# Side-chain swaps in a minibinder against an aminoglycoside phosphotransferase family protein

The site on this aminoglycoside phosphotransferase family protein, from Gammaproteobacteria, poses a problem of mixed chemistry. Its helices present aromatic and aliphatic side chains, while the adjoining loops mix further rings with charges and backbone polar groups. A binder has to cover the oily surface without leaving nearby polar groups cut off from water and unpaired.

The target sequence, which may be one domain of the protein: MEELSGGRESAIYRDGEVVYRPLQPWSPTIHLILKHLERENVAESPRFLGVNQEQEVLSFVVGNTYNYPLVGAIATVDALTSVGKLLRKIHDSTVPLLEQVDVNAHKWMLEPREPFEVICHGDFTPYNVALSENTVVGVFDFDTAHPAPRIWDLAYSVYCWSPFKTDSNDKLGTIFEQVTRAKLFCV

The starting binder, 69 residues with three helices: MASIRERRRRFRDSILEEAKKLAKSNPNSPYAKVIKALVAAASVDDDDDDDDEKFMEELVKFARLLLSL

Folding the sequences together gives this model.
């Protein structure tokens, strides 16, 4: 998540360890997911803290944040392997949730895709994580979370983290090195 | 935050040039199949609403090949 401070147009506010964001039609579904991640001891996700006057209240995910181009800590092998493990941890933790919920009874920003294996993050990108030194320790912005096959989330994540999405400014190495990073993400 | 369409365009332009070079120099390498899958994803037409779905389907094919390496 990027916080945009655009005067009165900004709808996202931070107050210390708490973030206020506008509610959306899918927010109740995301709150259910965040509460489940808390129950599963996934410390890396935001906590849902409540609703206040058409705003959701989330815990702030502490750590250093980055964007493209990938330089510094975010570009390291340690960041890459730790974030791949984090995605697997999130996916595995959500399997029981899908046994408990009726997917079609909830609102989603992105349409669920059968088979409903896990909750995909849907935007598991270098700019939606937080680092402590070279280790990814947090992920935020679950708005695009939706039930789908694991491979769906993995494919998009690999595309972003290698990264294959790039003009020369976003590029990290040769295409061979990018494929090598993609394999490392998947370990 | 760039749209999937914008990210696909930048991906397509960058990957096609490198893929052409790699395909000429190493057509039988295990990486050739992976590069071909990336080219297929990059080549998805972005003229209509179904193109993001098609892009993701091709990207999933790439990811399956990657996992098989």
């Amino acid at each position: 998540m990027e916080e945009l401070s655009g005067g009165r147009e900004s709808a996202i506010y931070r107050d210390g360890e708490v973030v206020y964001r506008p509610l959306q039609p899918w927010s109740p579904t995301i709150h259910l997911i965040l509460k489940h991640l808390e129950r599963e001891n996934v410390a890396e996700s935001p906590r849902f803290l409540g609703v206040n006057q058409e705003q959701e209240v989330l815990s702030f995910v502490v750590g250093n944040t980055y964007n493209y181009p990938l330089v510094g800590a975010i570009a390291t092998v340690d960041a890459l392997t730790s974030v791949g493990k984090l995605l697997r941890k999130i996916h595995d933790s959500t399997v029981p949730l899908l046994e408990q919920v009726d997917v079609n009874a909830h609102k989603w920003m992105l349409e669920p895709r059968e088979p409903f294996e896990v909750i995909c993050h849907g935007d598991f990108t270098p700019y939606n994580v937080a680092l402590s030194e070279n280790t990814v320790v947090g992920v935020f912005d679950f708005d695009t979370a939706h039930p789908a096959p694991r491979i769906w989330d993995l494919a998009y994540s690999v595309y972003c983290w290698s990264p294959f999405k790039t003009d020369s400014n976003d590029k990290l190495g040769t295409i061979f090195e990018q494929v090598t990073r993609a394999k490392l993400f998947c370990v | 935050m760039a749209s999937i369409r914008e990210r696909r365009r930048r991906f397509r332009d960058s990957i096609l040039e490198e893929a052409k070079k790699l395909a000429k120099s190493n057509p039988n390498s295990p990486y050739a199949k992976v590069i071909k899958a990336l080219v297929a994803a990059a080549s998805v037409d972005d003229d209509d609403d179904d193109d993001d779905e098609k892009f993701m389907e091709e990207l999933v094919k790439f990811a399956r090949l990657l996992l098989s390496l």

None of these binders has been made or assayed, so every structure and every effect on binding is a prediction. Each candidate is compared with the parent sequence, the best design up to that point, and swaps always refer to binder residues.

## 1. E53S, F62R and A63I

With E53S, F62R and A63I, all in helix 3, predicted affinity decreases sharply. In the parent sequence, E53 forms a salt bridge with the target's R113, F62 rests against its V158 and F164, and A63 against its I151 and A155. The candidate has no reliable placement, so its contacts cannot be read. Losing a charge pair, putting arginine on an oily patch and crowding an alanine's space could each contribute. The parent sequence stays.

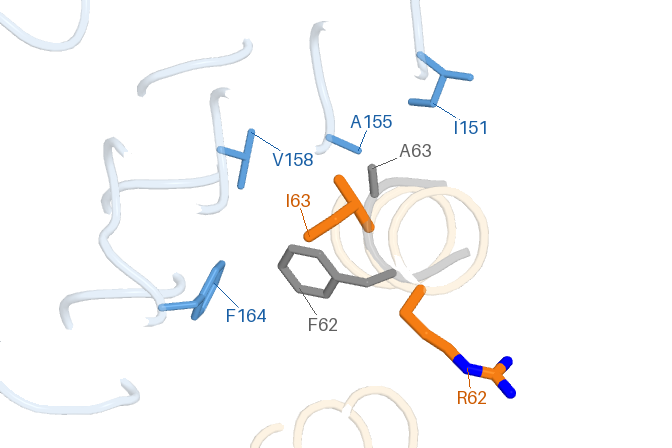
A63I and F62R beside the target's I151, A155, V158 and F164, with old side chains in gray, new ones in orange and target residues in blue. Here and below, any dashes link polar atoms that lie close in one sampled model; the text follows the consensus of the predictions, so the two can differ.

## 2. M1G

The swap M1G, at the binder's N-terminus, is computed to be favorable. Neither methionine nor glycine keeps up a contact with the target. Elsewhere, the binder's L22 gains the target's F176, while its F62 loses the target's V158. These contacts do not explain the improvement. M1G is carried forward.

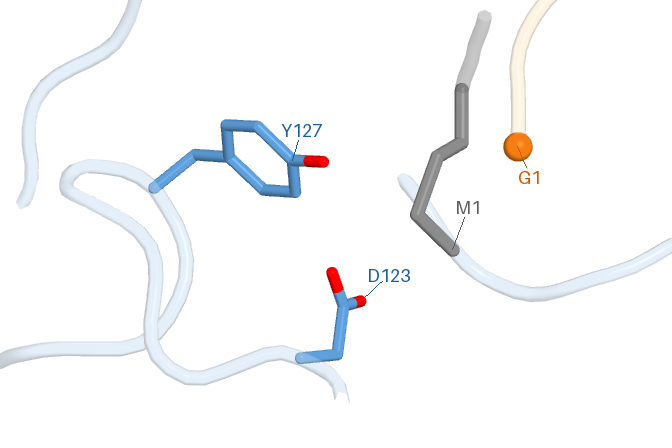
M1G, drawn with the target's D123 and Y127.

## 3. R10L, F11M and I15D

R10L, F11M and I15D in helix 1 leave predicted affinity about the same. Leucine at 10 lies against the target's Y159, which arginine only grazed. Methionine at 11 leaves the target's Y159 and F164 for its T166, adding a hydrogen bond from the binder backbone. Aspartate at 15 exchanges isoleucine's contacts with the target's F164, I175 and Q178 for a salt bridge to its K171.

The binder's F62 regains the target's V158, but E18, L22 and I35 lose interactions around the target's I175 and F176. Gains and losses may roughly cancel, and the parent sequence is kept.

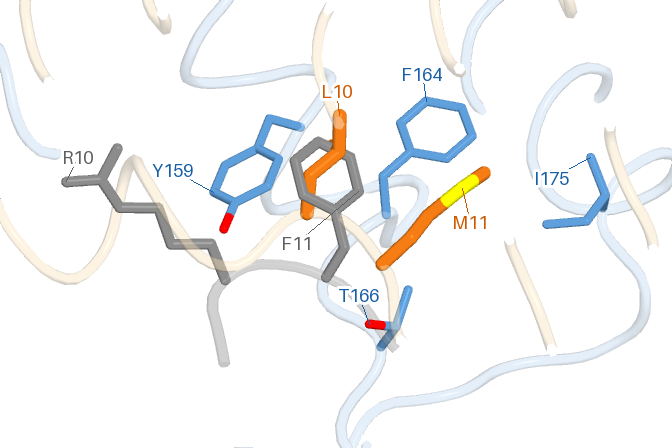
R10L and F11M with the target's Y159, F164, T166 and I175.

## 4. N26H and N28G

Predicted affinity is essentially unchanged by N26H and N28G. Both sit in the loop between binder helices 1 and 2, and neither position engages the target before or after. That distance from the interface probably explains the tolerance. Neither swap is adopted.

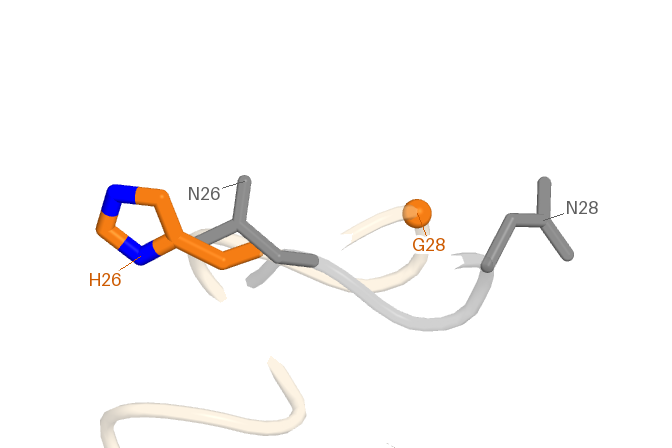
N26H and N28G, with the old binder laid onto the new pose and no target residue near enough to draw.

## 5. F55Y

F55Y, in helix 3, is computed to be strongly unfavorable. The binder's F55 lies against the target's Y159, and with tyrosine in its place the complex cannot be modelled dependably. The only addition is a hydroxyl at the ring tip, which may lack room or a hydrogen-bond partner there. The parent sequence keeps phenylalanine.

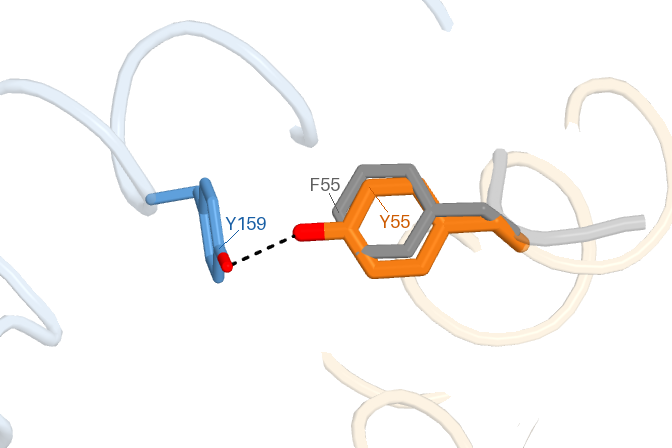
F55Y next to the target's Y159.

## 6. F62D

A large decrease in predicted affinity follows F62D. This helix 3 phenylalanine meets the target's F164, and the aspartate candidate finds no well-defined binding position. Aspartate removes the ring and brings a charge that is costly to strip of water. Together with the arginine in candidate 1, this suggests that position 62 needs a nonpolar side chain. The swap is dropped.

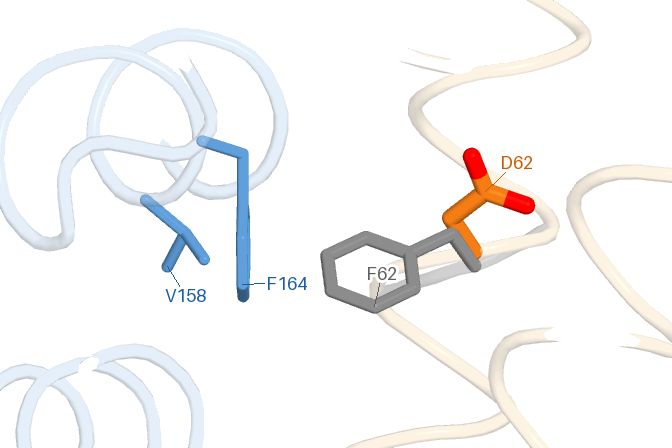
F62D with the target's V158 and F164.

## 7. I35N

Predicted affinity decreases steeply with I35N, in helix 2. Isoleucine touches the target's I175, whereas the asparagine candidate cannot be placed with any certainty. An amide offers little to an aliphatic neighbor, and asparagine is also a poor helix former, so either the interface or the binder's fold may suffer. The parent sequence is unchanged.

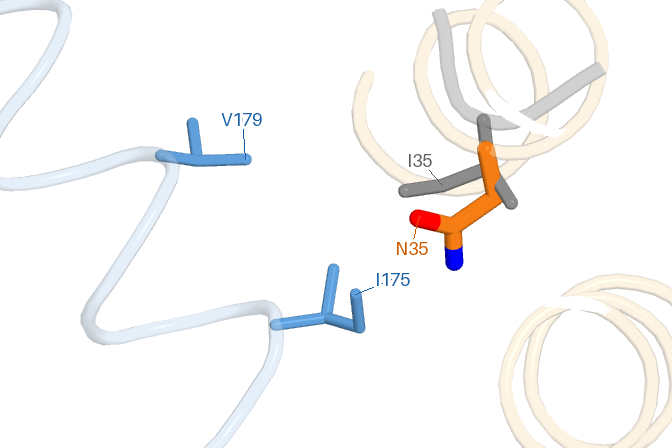
I35N near the target's I175 and V179.

## 8. R12L and E18A

The helix 1 pair R12L and E18A is computed to be unfavorable. Arginine at 12 lies along the target's T166 and D170, while leucine makes no lasting contact. Alanine at 18 still touches the target's I175 but cannot form glutamate's hydrogen bond to that residue's backbone. The binder moves, and its F62 picks up the target's V158. Losing polar reach toward this edge of the site is a plausible cause, though the two swaps cannot be separated. Both are discarded.

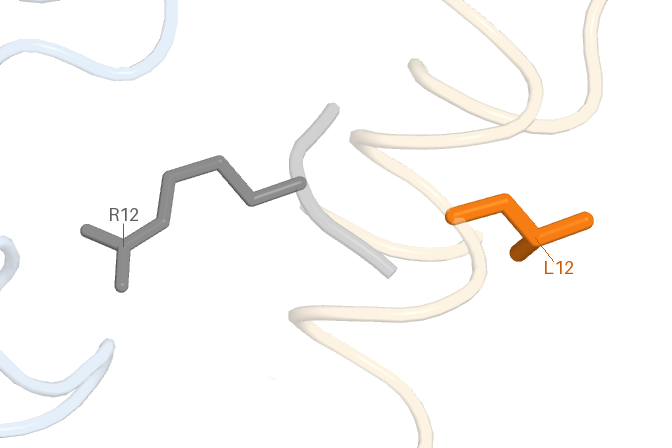
R12L, with the old binder laid onto the new pose and no target residue within drawing range.

## 9. R10Y and F55W

With R10Y in helix 1 and F55W in helix 3, predicted affinity decreases. Tyrosine at 10 settles against the target's K165, which arginine only brushed. Tryptophan at 55 keeps the target's Y159 and adds its Y156. However, the binder's L22 and I35 lose the target's F176 and I175, respectively, so local gains may come at the expense of fit elsewhere. Since this candidate still docks with tryptophan, bulk alone is unlikely to explain the F55Y result. The parent sequence stands.

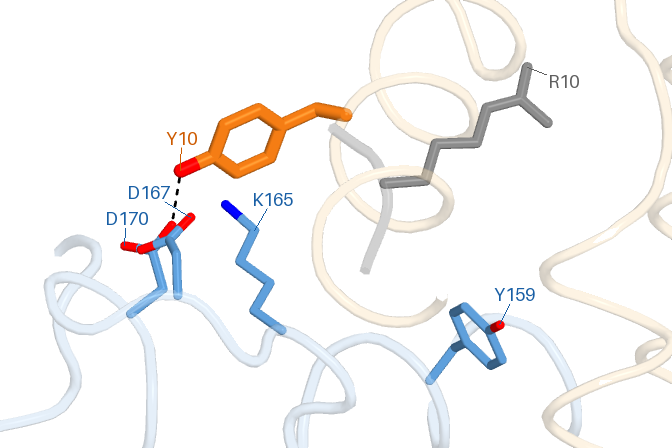
R10Y among the target's Y159, K165, D167 and D170.

## 10. F11A, E18R and Y31K

Together, F11A and E18R in helix 1 and Y31K in helix 2 are computed to be unfavorable. Position 11 gives up its ring contacts with the target's Y159 and F164, and alanine touches its K165 instead. Arginine at 18 loses the hold on the target's I175 and only skims its K171 and Q178. Lysine at 31 keeps tyrosine's contact with the target's F176, and the binder as a whole repositions. Reduced aromatic cover and the lost backbone hydrogen bond may both matter. None of the swaps is kept.

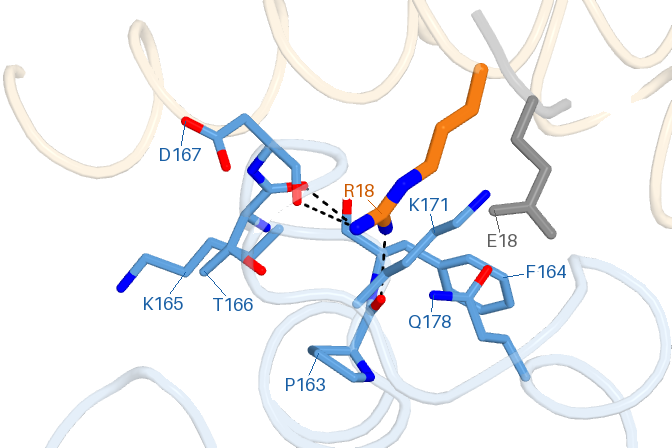
E18R, with the old binder laid onto the new pose, near target residues including F164, K165, T166, K171 and Q178.

## 11. A2L, F11M and I15D

A2L near the N-terminus, with F11M and I15D in helix 1, increases predicted affinity. Leucine at 2 reaches the target's R8, where alanine had no partner. Methionine at 11 keeps the target's F164 but loses its Y159. Aspartate at 15 leaves the target's F164 and Q178, stays against its I175 and forms a salt bridge with its K171. The binder's F62 also recovers the target's V158.

Candidate 3 shares F11M and I15D, so the difference lies in adding A2L, keeping R10, or both. All three swaps enter the parent sequence.

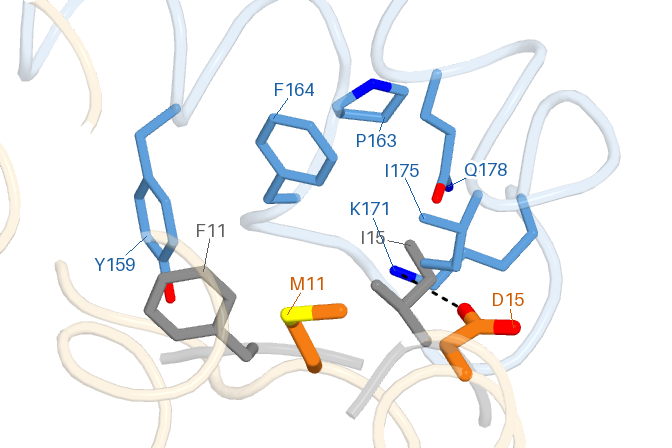
F11M and I15D with target residues including Y159, F164, K171 and I175.

## 12. I35L and E57V

Predicted affinity increases with I35L in helix 2 and E57V in helix 3. In the current parent sequence, I35 is only loosely against the target's I175 and V179, and E57 scarcely reaches its W152. Leucine now sits firmly against the target's I175, and valine against its W152. Both side chains suit these nonpolar partners, although neither swap is tested alone.

The binder also reseats. Its I4 meets the target's D123, its R8 hydrogen-bonds to the backbone of the target's G122, and its M11 moves from the target's F164 to K165. The binder's R9 loses a backbone hydrogen bond to the target's Y159, and D15 loses its salt bridge. Both swaps are carried forward.

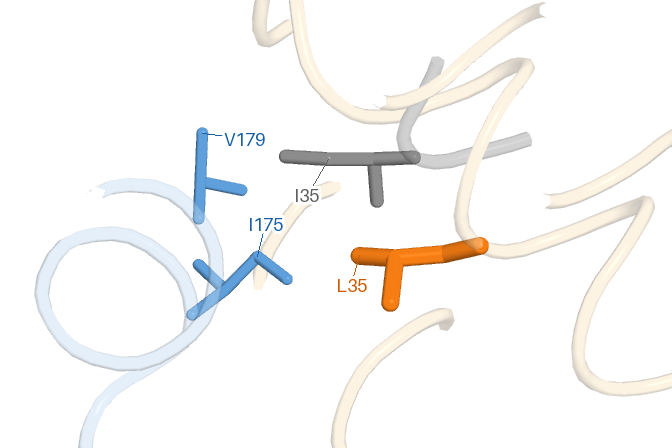
I35L beside the target's I175 and V179.

## 13. L38F and A42V

L38F and A42V, both in helix 2, are computed to be favorable. Phenylalanine at 38 meets the same target residues as leucine, Y159 and F164, and its ring may fit those aromatics more closely. Position 42 stays clear of the target, so any effect there is presumably indirect.

In helix 1, the backbones of M11 and D15 gain hydrogen bonds to the target's Y159 and T166, respectively. The binder's D15 also pairs with the target's K165, while E18 leaves the target's K171. This candidate becomes the parent sequence.

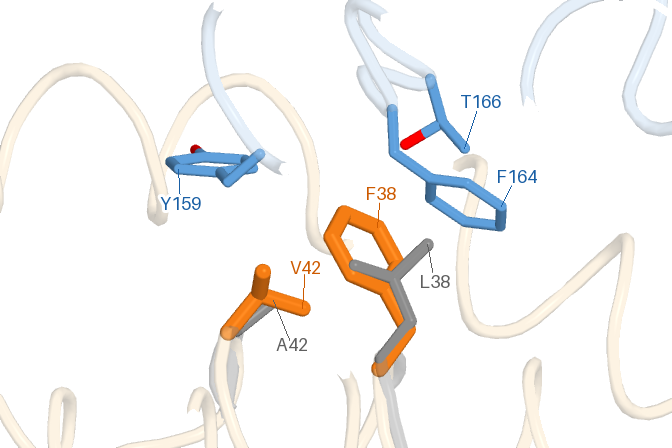
L38F and A42V, drawn with the target's Y159, F164 and T166.

## 14. S14P, F55L and A63E

Combining S14P in helix 1 with F55L and A63E in helix 3 greatly decreases predicted affinity. In the parent sequence, S14 touches the target's D167, F55 its Y156 and Y159, and A63 its A155. No trustworthy complex emerges for the candidate. Proline can break a helix, leucine removes a ring from an aromatic cluster, and glutamate brings charge to a nonpolar spot, so any could be responsible. The swaps are set aside.

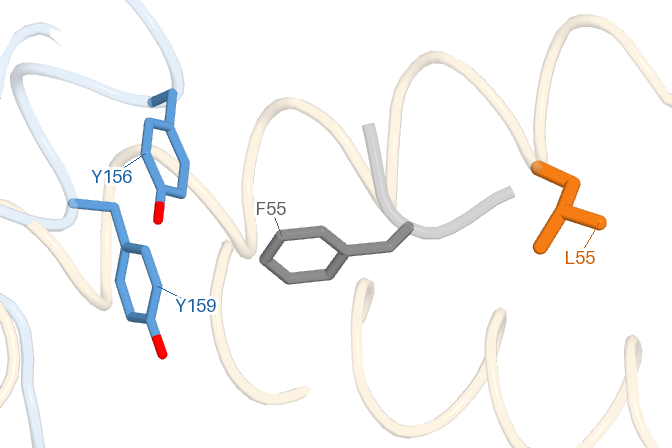
F55L near the target's Y156 and Y159, with the variant laid onto the earlier design's pose.

## 15. R8N

The helix 1 swap R8N is computed to be highly unfavorable. The binder's arginine lies along the target's Y156 and hydrogen-bonds to the backbone of its G122. Asparagine loses that bond and hardly reaches the ring. The binder slides, its I4 leaves the target's D123 and T144, and the M11 backbone switches its hydrogen bond from the target's Y159 to T166. Arginine's length appears to anchor this end of the helix, and R8 stays.

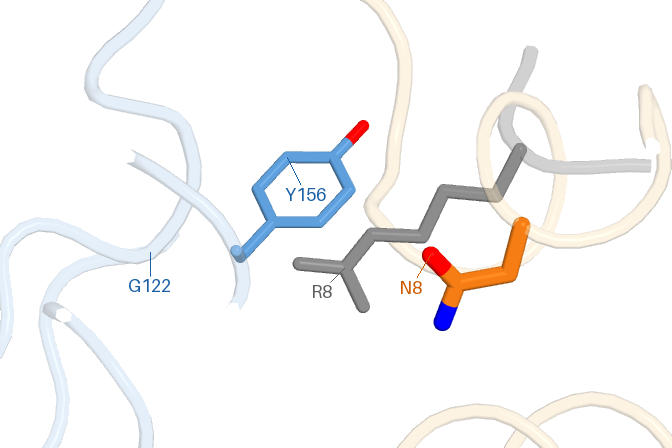
R8N with the target's G122 and Y156.

## 16. E18L, M56I and R64Y

With E18L in helix 1 and M56I and R64Y in helix 3, predicted affinity decreases by a wide margin. Each position keeps its target partners: T166 for 18, W152 and Y156 for 56, and I151 for 64. The losses lie elsewhere, as the binder's D15 gives up its salt bridge to the target's K165, L22 leaves the target's T166, and L35 leaves its F164. Helices 1 and 2 may sit less well against that target loop, but the contacts do not show which swap is responsible. The parent sequence is retained.

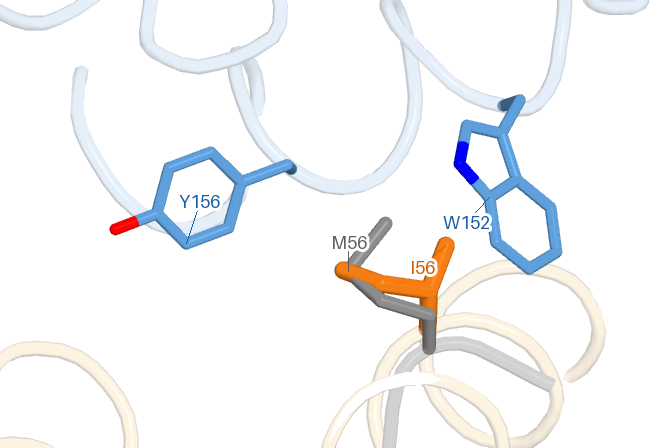
M56I against the target's W152 and Y156.

## The final design and what the target wants

The best design is candidate 13, which carries M1G, A2L, F11M, I15D, I35L, L38F, A42V and E57V. Its predicted affinity is far higher than that of the start, and its modelled interface is well defined.

Final sequence: GLSIRERRRRMRDSDLEEAKKLAKSNPNSPYAKVLKAFVAAVSVDDDDDDDDEKFMVELVKFARLLLSL

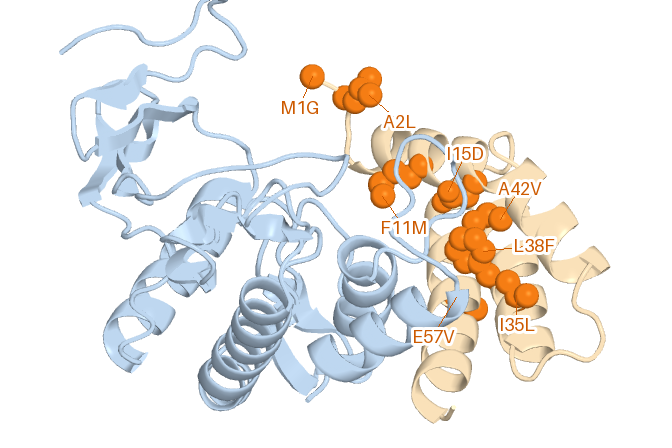
The whole final complex, with the target in pale blue, the binder in pale orange and side chains that differ from the start as orange spheres.

The predictions favor a largely nonpolar face on binder helices 2 and 3. Phenylalanines at 38, 55 and 62 cover the target's Y156, Y159 and F164, and an aliphatic residue at 35 meets its F164 and I175. The binder's M56, V57, L59, V60, A63, L66 and L67 extend this cover along the target helices, including W152, A155 and A182, while the binder's Y31 lies over the target's I175, F176 and V179.

Around that face, the models favor polar groups with specific partners. The binder's R8 needs the length to reach the target's G122 backbone. Its R7, D15 and E53 pair with the target's D123, K165 and R113, respectively, although their individual contributions are not isolated.

The clearest things to avoid, according to the single swaps, are a hydroxyl on the ring at 55, a negative charge at 62, a polar amide at 35 and a short side chain at 8. Combined swaps also counsel caution about replacing E18 or enlarging A63, while binder loop positions 26 and 28 appear tolerant.